A histidine, the only one in its chain, sits on a beta strand in a binding site otherwise built largely from helices and a loop. It belongs to our target, a nuclear transport factor 2 family protein from Kineosporia, or possibly one domain of it. The binder is a nanobody. All structures here are predicted and all effects are computed from them, so nothing is measured.

Target sequence: MMSSVLEDLVQASTVSPVAMREVLARYLADEIEVRHQPADPTDGVYPAKTLLEALAQREELFTTLMPDYAETSRVSGDGDEITVELNLTGTLPDGTAIDVRGTDVVLVREGRIVRLTGSFDAEQMRPLVQALQG

Starting nanobody: QVQLVESGGGLVQAGGSLRLSCAASGYVKSINFMGWYRQAPGKERELVAGIFTGDGYTYYADSVKGRFTISRDNAKNTVYLQMNSLKPEDTAVYYCAAILAVNGYVEYWGQGTQVTVSS

Here is the predicted structure of the unmutated complex.
């Protein structure tokens, strides 16, 4: 027995979002199902590298908008279904504080991540969405 | 703050071609996916073709594979949908979308353009 997806995610969550993405890169199946709660027009099956690039782009966007942007996580669950609780924080250019909670559910099959289902609190997300829309 | 300008719809005979375009302007860094969705009367809106701005990955619905091609001009933040071998079942309003994919926080939609394919 070597590390599991759960064990590696737990450890990476104490380090950084980059460490978390590195664990994803190690364990994602070649194609990954991406879902949202509620459903999003772009839900579907994508190559692992497409997902990883999209996540990196999101972090860059938020860091550009909010230089103090930070993301923390807490990982729980079992070997087949892992919950990643996320907390996004930062300060918008107008001084508004952002403190958004989200959840990703990671589905594991045969040691590989095959599905991610994500959501963020809509009320907490609204100021960020408005800033991105203008 | 993203504005979308669509063009290219119209009436065409079955077997014909049309090219749709959609230019995005404004705060384009807030998007990582651009695509075309369509909605026929009485049907749900469906993703037809899309492209991720980061790695350039393209998606096509099974119903259009081999007939439709999406492309992107990065310098102009413009996507194009070349629609060849059109069939009556392709008749729909086609909507351009610019989206922050993977968590769908930000979505911009065009006004839609009618594509009608006659037999």
């Amino acid at each position: 027995m070597m590390s599991s997806v759960l064990e590696d995610l737990v450890q990476a969550s104490t380090v950084s979002p980059v460490a978390m993405r590195e664990v994803l890169a190690r364990y994602l199946a070649d194609e990954i199902e991406v879902r949202h709660q509620p459903a999003d027009p772009t839900d579907g099956v994508y190559p692992a590298k497409t997902l990883l690039e999209a996540l990196a782009q999101r972090e860059e966007l938020f860091t550009t908008l909010m230089p103090d942007y930070a993301e923390t996580s807490r990982v729980s669950g079992d070997g087949d279904e892992i919950t990643v609780e996320l907390n996004l924080t930062g300060t918008l250019p107008d001084g508004t504080a952002i403190d958004v909670r989200g959840t990703d559910v990671v589905l594991v099959r045969e040691g590989r991540i095959v599905r991610l289902t994500g959501s963020f609190d809509a009320e907490q997300m609204r100021p960020l969405v408005q800033a991105l829309q203008g | 703050q993203v504005q979308l300008v669509e063009s290219g719809g119209g009436l065409v005979q079955a077997g014909g071609s049309l090219r749709l375009s959609c230019a995005a302007s404004g705060y384009v860094k807030s998007i990582n996916f651009m695509g075309w969705y369509r909605q026929a009367p009485g049907k749900e809106r469906e993703l037809v073709a899309g492209i991720f701005t980061g790695d350039g990955y393209t998606y096509y619905a099974d119903s259009v594979k081999g007939r439709f091609t999406i492309s992107r001009d990065n310098a102009k933040n413009t996507v194009y949908l070349q629609m060849n071998s059109l069939k009556p079942e392709d008749t729909a309003v086609y909507y351009c979308a610019a989206i922050l994919a993977v968590n769908g926080y930000v979505e911009y939609w065009g006004q839609g353009t009618q594509v009608t394919v006659s037999s």

Numbering runs sequentially along each chain, without an antibody scheme. Substitutions are always in the binder, and the residues they contact are the target's. Each variant is compared with the template, the best design so far.

What happens with Thr53Leu in CDR2 and Val102His in CDR3? Thr53 hydrogen-bonds to the target's Gln57, while Val102 has no steady partner.

Result: The variant scores far below the starting design. His102 reaches Ala54, but Leu53 holds no contact, and binder Tyr27 leaves Leu132. Leucine lacks threonine's hydroxyl, so the lost hydrogen bond may be part of the cost.

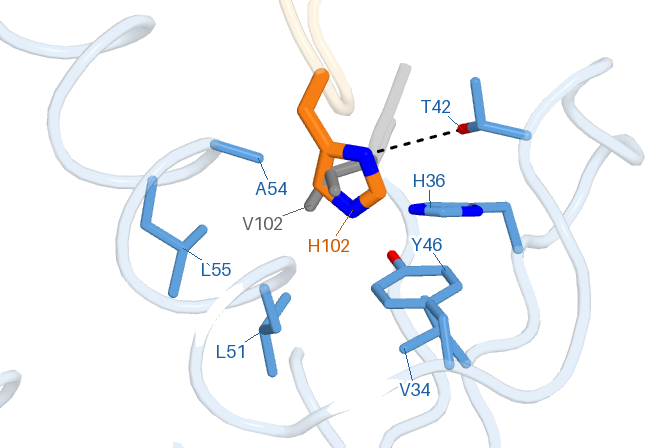
Val102His near target His36, Ala54 and Leu55, with the old side chain gray, the new one orange and target residues blue. Only one of the repeated predictions is pictured each time, with dashes for its possible hydrogen bonds; the text follows the consensus of the predictions, so the two can differ.

How about Ser30Gly in CDR1, with Gly54Leu and Tyr57Asn in CDR2? Ser30 touches Leu61, Gly54 grazes Glu53 and Gln57, and Tyr57 lies against Tyr46, Pro47 and Thr50.

Result: This set scores far below the template, and no reliable binding mode is predicted. Losing tyrosine's broad ring could be responsible, as could crowding by leucine.

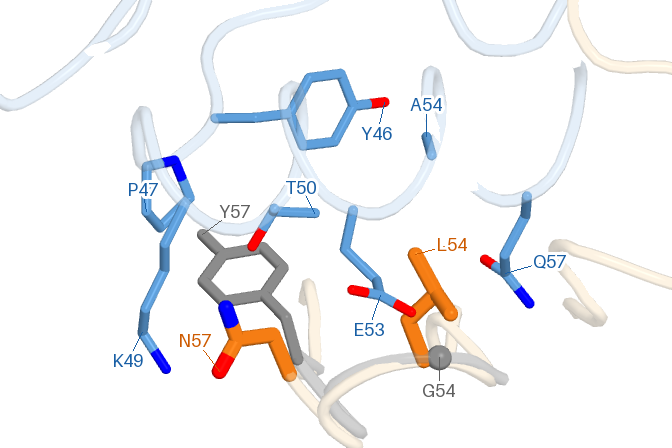
Tyr57Asn and Gly54Leu, laid onto the template's pose, near target Tyr46, Pro47, Thr50 and Glu53.

What do Ser30Phe and Asn32Tyr in CDR1 do alongside Ile99Asp in CDR3? Ser30 meets Leu61, Asn32 brushes Ala54 and Gln57, and Ile99 rests on Pro41.

Result: The variant scores above the template and replaces it. Phe30 spreads over Glu60, Leu61 and Thr64, Tyr32 settles on Ala54, and Asp99 only skims Thr42. Binder Leu47 picks up Pro41. The two rings plausibly help by covering more helical surface, though no substitution is tested alone.

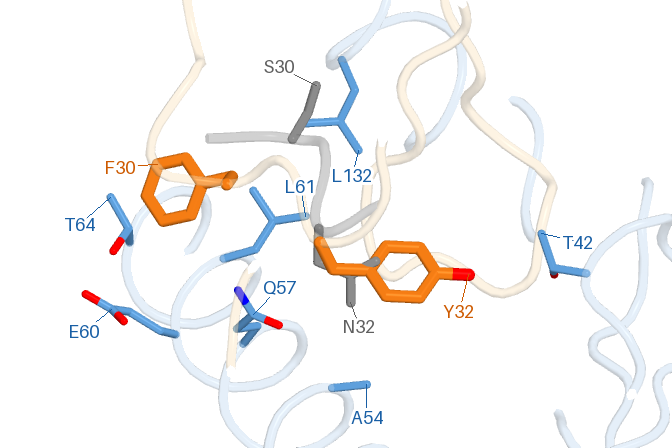
Ser30Phe and Asn32Tyr with target Ala54, Glu60, Leu61 and Thr64.

Within CDR3, what follows from Ala101Trp and Tyr105Met? Ala101 touches Gln57 and Arg58. Tyr105 hydrogen-bonds to the backbone of Phe120 and contacts that residue, Ala122, Met125 and Val129.

Result: The pair lands far below the template. Trp101 reaches Arg58, Phe62, Phe120 and Met125, while Met105 keeps only Met125. Binder Val102 moves from Phe62 to Ala54, suggesting that the bulky indole rearranges the loop.

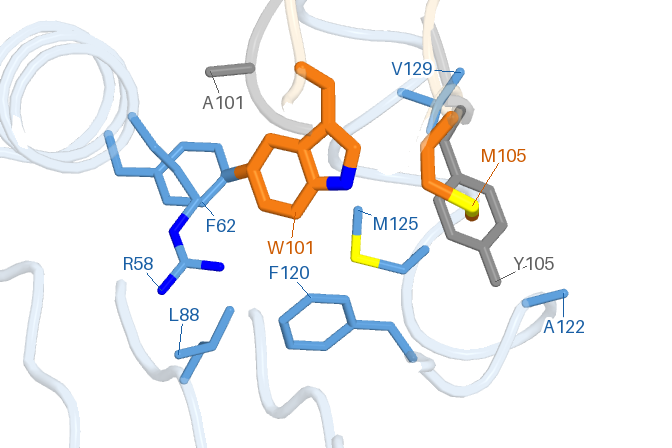
Tyr105Met and Ala101Trp among target Arg58, Phe62, Phe120 and Met125.

And Val102Ile with Gly104Val? In the template, Val102 lies on Phe62 and Met125, and Gly104 scarcely reaches Asp40.

Result: Scoring above the template, this variant takes its place. Ile102 sits against Ala54, Leu55 and Arg58, with a backbone hydrogen bond to Arg58, and Val104 takes over Met125. Binder Ala101 gains Phe62 and Asn103 bonds to His36, while Tyr105 leaves Phe120. The loop seems to reseat with nonpolar side chains on both helices.

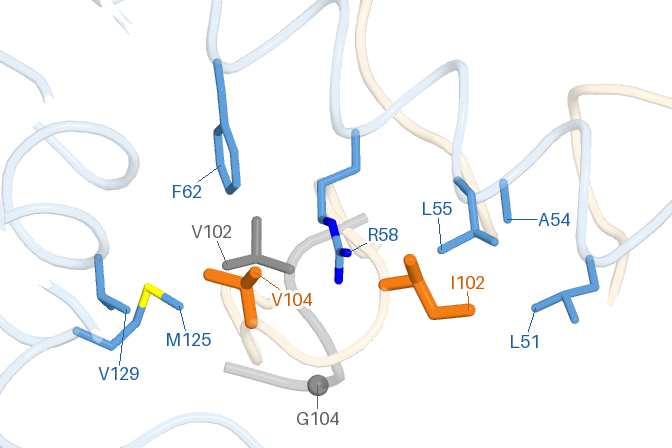
Val102Ile and Gly104Val with target Ala54, Leu55, Arg58 and Met125.

Where do Ala101Tyr and Ile102Tyr lead? Ala101 lies against Arg58 and Phe62, and Ile102 against Ala54, Leu55 and Arg58.

Result: The double substitution scores far below the template. Tyr101 keeps the same partners. Tyr102 extends to Val34, His36 and Leu51 but loses Arg58, backbone bond included. Two rings may be more than this space comfortably holds, however much they touch.

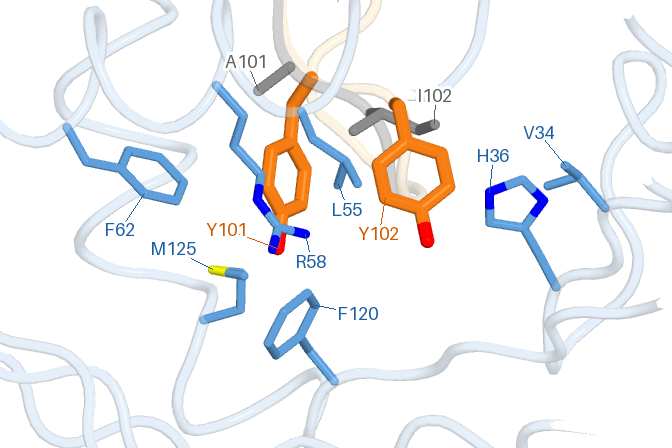
Ile102Tyr and Ala101Tyr near target Val34, His36, Arg58 and Phe62.

What comes of Ile102Val, Asn103Ser and Tyr105Lys? Ile102 holds Ala54, Leu55 and Arg58, Asn103 bonds to His36 and touches Phe120, and Tyr105 now leans on Asp40.

Result: The trio scores above the template and is carried forward. Val102 preserves isoleucine's contacts, and Ser103 keeps the His36 hydrogen bond with a shorter side chain. Lys105 forms a salt bridge with Asp40. That charge pairing is a likely contributor, although the three changes share the credit.

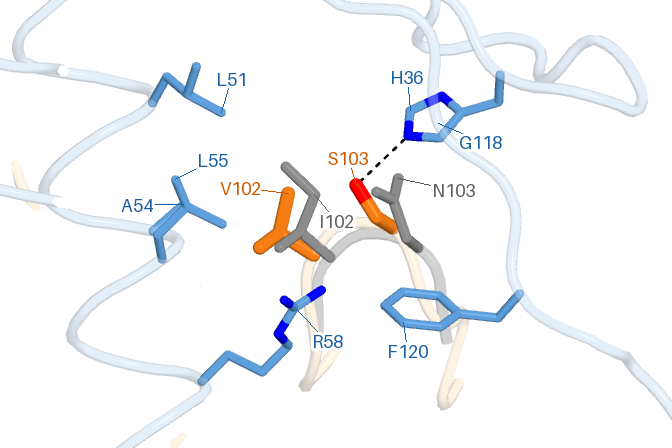
Ile102Val and Asn103Ser with target His36, Ala54, Leu55 and Arg58.

How does the design respond to Tyr32Trp, Phe52Ile and Ala101Val, one in each CDR? Tyr32 covers Ala54, Phe52 meets Tyr46 and Thr50, and Ala101 touches Arg58 and Phe62.

Result: It scores far below the template. All three keep their partners, and Trp32 adds Tyr46, but binder Phe30 slips off Thr64 and Leu47 off Thr42. Altered shapes may shift the fit, though the contacts identify no clear cause.

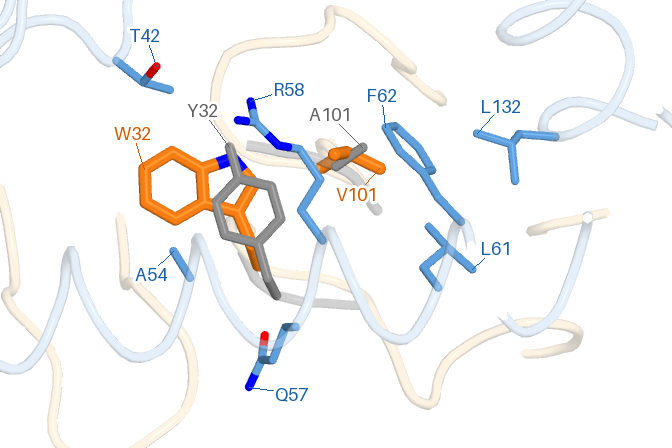
Ala101Val and Tyr32Trp near target Ala54, Arg58 and Phe62.

Suppose Ala101Val comes with Lys105Tyr instead? Ala101 sits on Arg58 and Phe62, and Lys105 pairs with Asp40.

Result: The score falls far below the template's. Val101 has alanine's partners, and Tyr105 touches His36 and Asp40 without a salt bridge. Binder Val104 loses Phe62. Both the missing charge and the branched side chain at 101 are plausible costs.

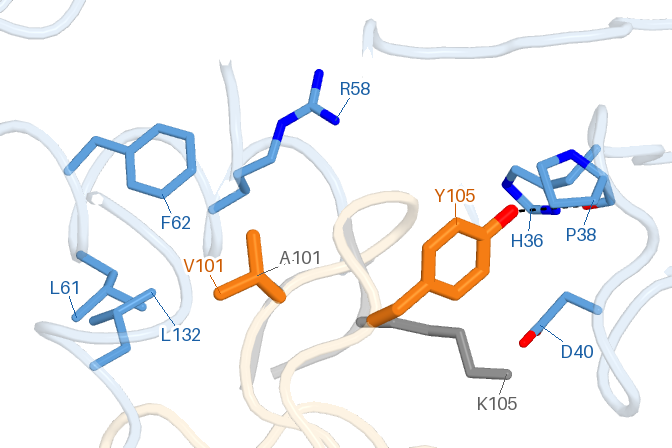
Ala101Val and Lys105Tyr with target His36, Asp40, Arg58 and Phe62.

What is the effect of Tyr32Phe, Asp55Ser and Ala101Gly? Tyr32 contacts Ala54, and Ala101 contacts Arg58 and Phe62. In CDR2, Asp55 touches Lys49 and hydrogen-bonds to Thr50, with a backbone bond to the like-charged Glu53.

Result: These smaller residues score far below the template. Phe32 keeps Ala54, and Ser55 keeps both bonds but loses Lys49. Gly101 has no lasting contact, and neighbouring Val102 loses Leu55 and its bond to Arg58. Alanine's methyl group may help hold the loop in place.

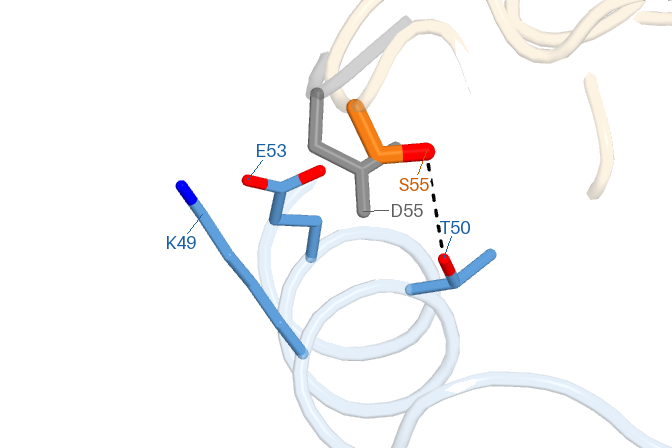
Asp55Ser beside target Lys49, Thr50 and Glu53.

What about Phe30Ile, Ala101Leu and, at the end of CDR3, Tyr108Lys? Phe30 spans Glu60, Leu61 and Thr64, and Ala101 meets Arg58 and Phe62. Tyr108 touches Gln133 and bonds to the Leu132 backbone.

Result: This variant comes in far below the template. Ile30 retains only Leu61, Leu101 trades Arg58 for Leu132, and Lys108 bonds to the Gln133 backbone instead. Binder Val102 loses its Arg58 bond. Reduced helix coverage and a displaced CDR3 could both matter.

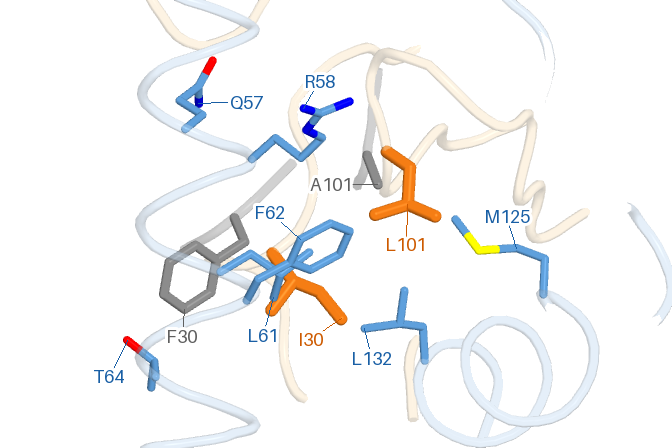
Ala101Leu and Phe30Ile near target Arg58, Leu61, Phe62, Thr64 and Leu132.

How do Tyr32Arg, Tyr57Gln and Val102Thr fare? Tyr32 rests on Ala54, Tyr57 on Tyr46, Pro47 and Thr50, and Val102 on Ala54, Leu55 and Arg58.

Result: They score far below the template, leaving the nanobody's placement uncertain. Each makes a packing residue more polar, which probably suits these surfaces poorly. Both variants that replace Tyr57 lack a dependable pose, though each carries other changes.

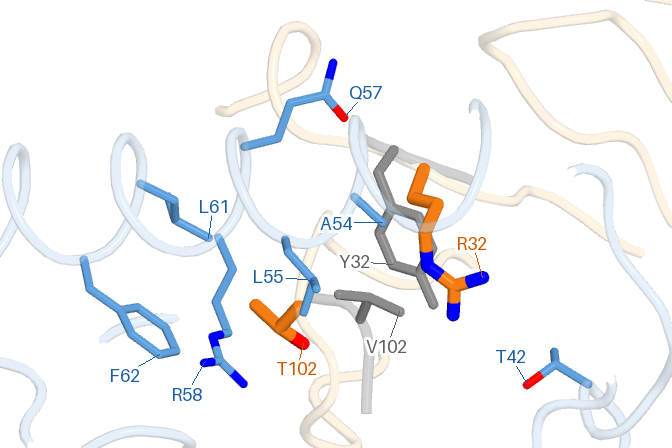
Val102Thr and Tyr32Arg near target Ala54, Leu55 and Arg58.

What happens under Ala101Ser and Val104Gly? Ala101 contacts Arg58 and Phe62, while Val104 nestles among Phe62, Phe120 and Met125.

Result: The variant scores far below the template. Ser101 hardly reaches Phe62, and Gly104 only grazes Met125 and Val129. Both changes withdraw nonpolar contact from the same hydrophobic patch, which likely explains the drop.

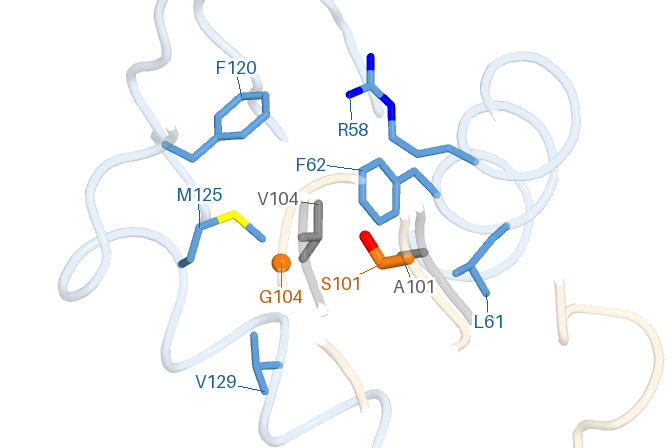
Val104Gly and Ala101Ser with target Phe62, Phe120, Met125 and Val129.

And if we make Tyr32Val, Ser103Glu and Lys105Leu? Tyr32 lies on Ala54, Ser103 bonds to His36, and Lys105 pairs with Asp40.

Result: The combination scores far below the template. Val32 touches Ala54 and Gln57. Glu103 gains a salt bridge to Arg58 but loses the His36 bond and approaches the target's Asp104. Leu105 touches Asp40 without balancing its charge, and binder Val102 loses packing against Leu55 and Arg58. The new ion pair apparently cannot offset these costs.

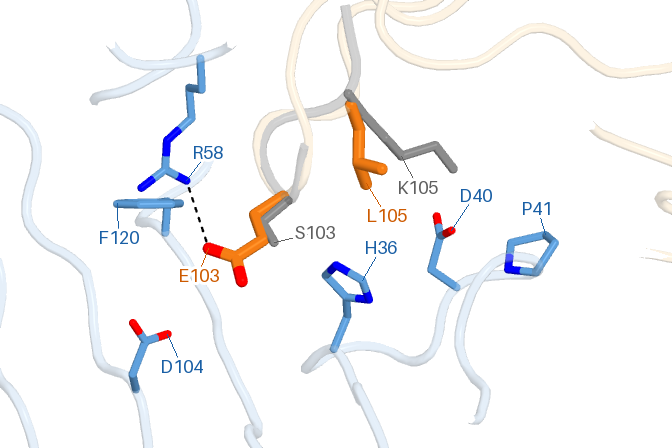
Ser103Glu and Lys105Leu near target His36, Asp40, Arg58 and Asp104.

What do Ile31Val in CDR1 and Leu100Gln in CDR3 bring? Ile31 makes a backbone hydrogen bond to Gln57, and Leu100 just brushes Leu61.

Result: The variant scores level with the template, which stays. Val31 loses the bond and only skims Gln57, Gln100 grazes Leu61 and Leu132, and binder Gln1 gains a backbone bond to Leu132. Both side chains seem peripheral to the interface.

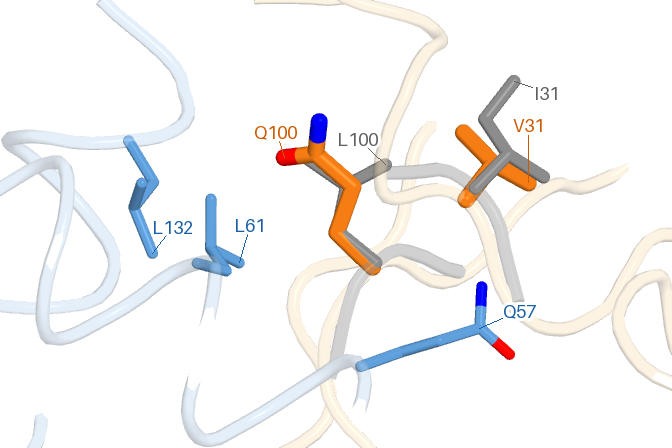
Leu100Gln and Ile31Val near target Gln57, Leu61 and Leu132.

Where do Ile31Leu, Asp55Tyr and Ala101Leu leave the design? Ile31 bonds to Gln57, Asp55 engages Lys49, Thr50 and Glu53, and Ala101 touches Arg58 and Phe62.

Result: It scores far below the template. Leu31 has no stable contact, Tyr55 gives up aspartate's partners for Pro47, and Leu101 adds Leu61. Binder Tyr37 and Leu47 lose Pro41 and Thr42 respectively, hinting that the added bulk shifts the whole nanobody.

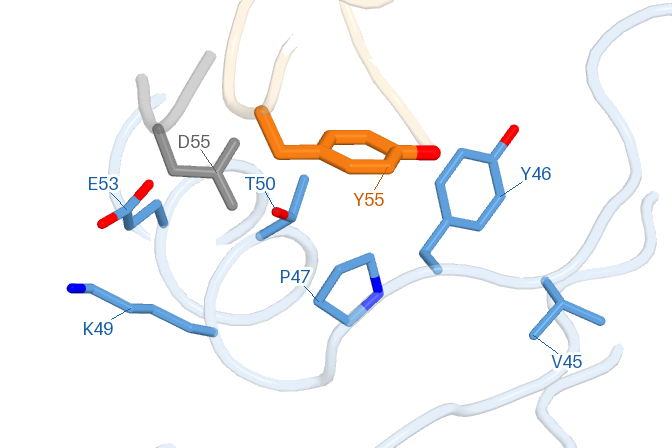
Asp55Tyr near target Pro47, Lys49, Thr50 and Glu53.

The best design overall carries Ser30Phe, Asn32Tyr, Ile99Asp, Asn103Ser, Gly104Val and Tyr105Lys, with position 102 back at valine. It scores far above the start, and its interface is confidently predicted.

Final nanobody: QVQLVESGGGLVQAGGSLRLSCAASGYVKFIYFMGWYRQAPGKERELVAGIFTGDGYTYYADSVKGRFTISRDNAKNTVYLQMNSLKPEDTAVYYCAADLAVSVKVEYWGQGTQVTVSS

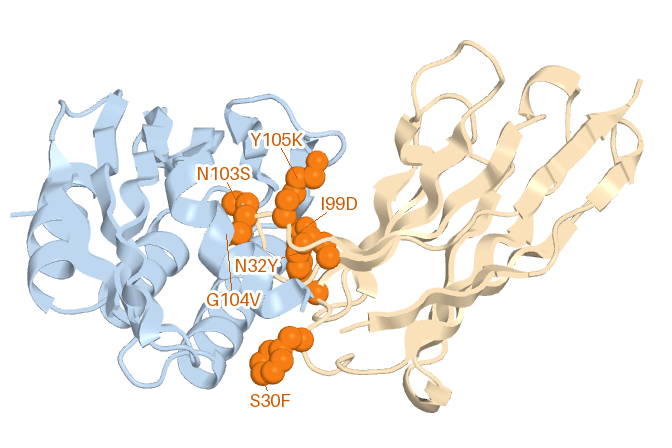
The whole final complex, target pale blue and binder pale orange, with side chains that differ from the start as orange spheres.

What, then, does this target want? Since substitutions always come in groups, each preference is an inference. In CDR3, the predictions favor compact nonpolar side chains: alanine at 101 against the target's Arg58 and Phe62, valine or isoleucine at 102 against Ala54 and Leu55, and valine at 104 among Phe62, Phe120 and Met125. They also favor a small polar residue at 103 for His36 and lysine at 105 for Asp40.

Around that core, the favored design keeps aromatic rings at binder positions 30 and 32 on the helix bearing Ala54 and Leu61, at 52 and 57 on Tyr46 and Thr50, and at 108 by Gln133. Asp55 supplies a hydrogen bond to the target's Thr50, while binder positions 31 and 100 appear to allow some freedom.

The predictions argue against replacing the binder's Ala101, since every variant that does so scores far below its template. They also discourage rings at 102, a negative charge at 103, glycine at 104 and trading Tyr57 for a polar amide.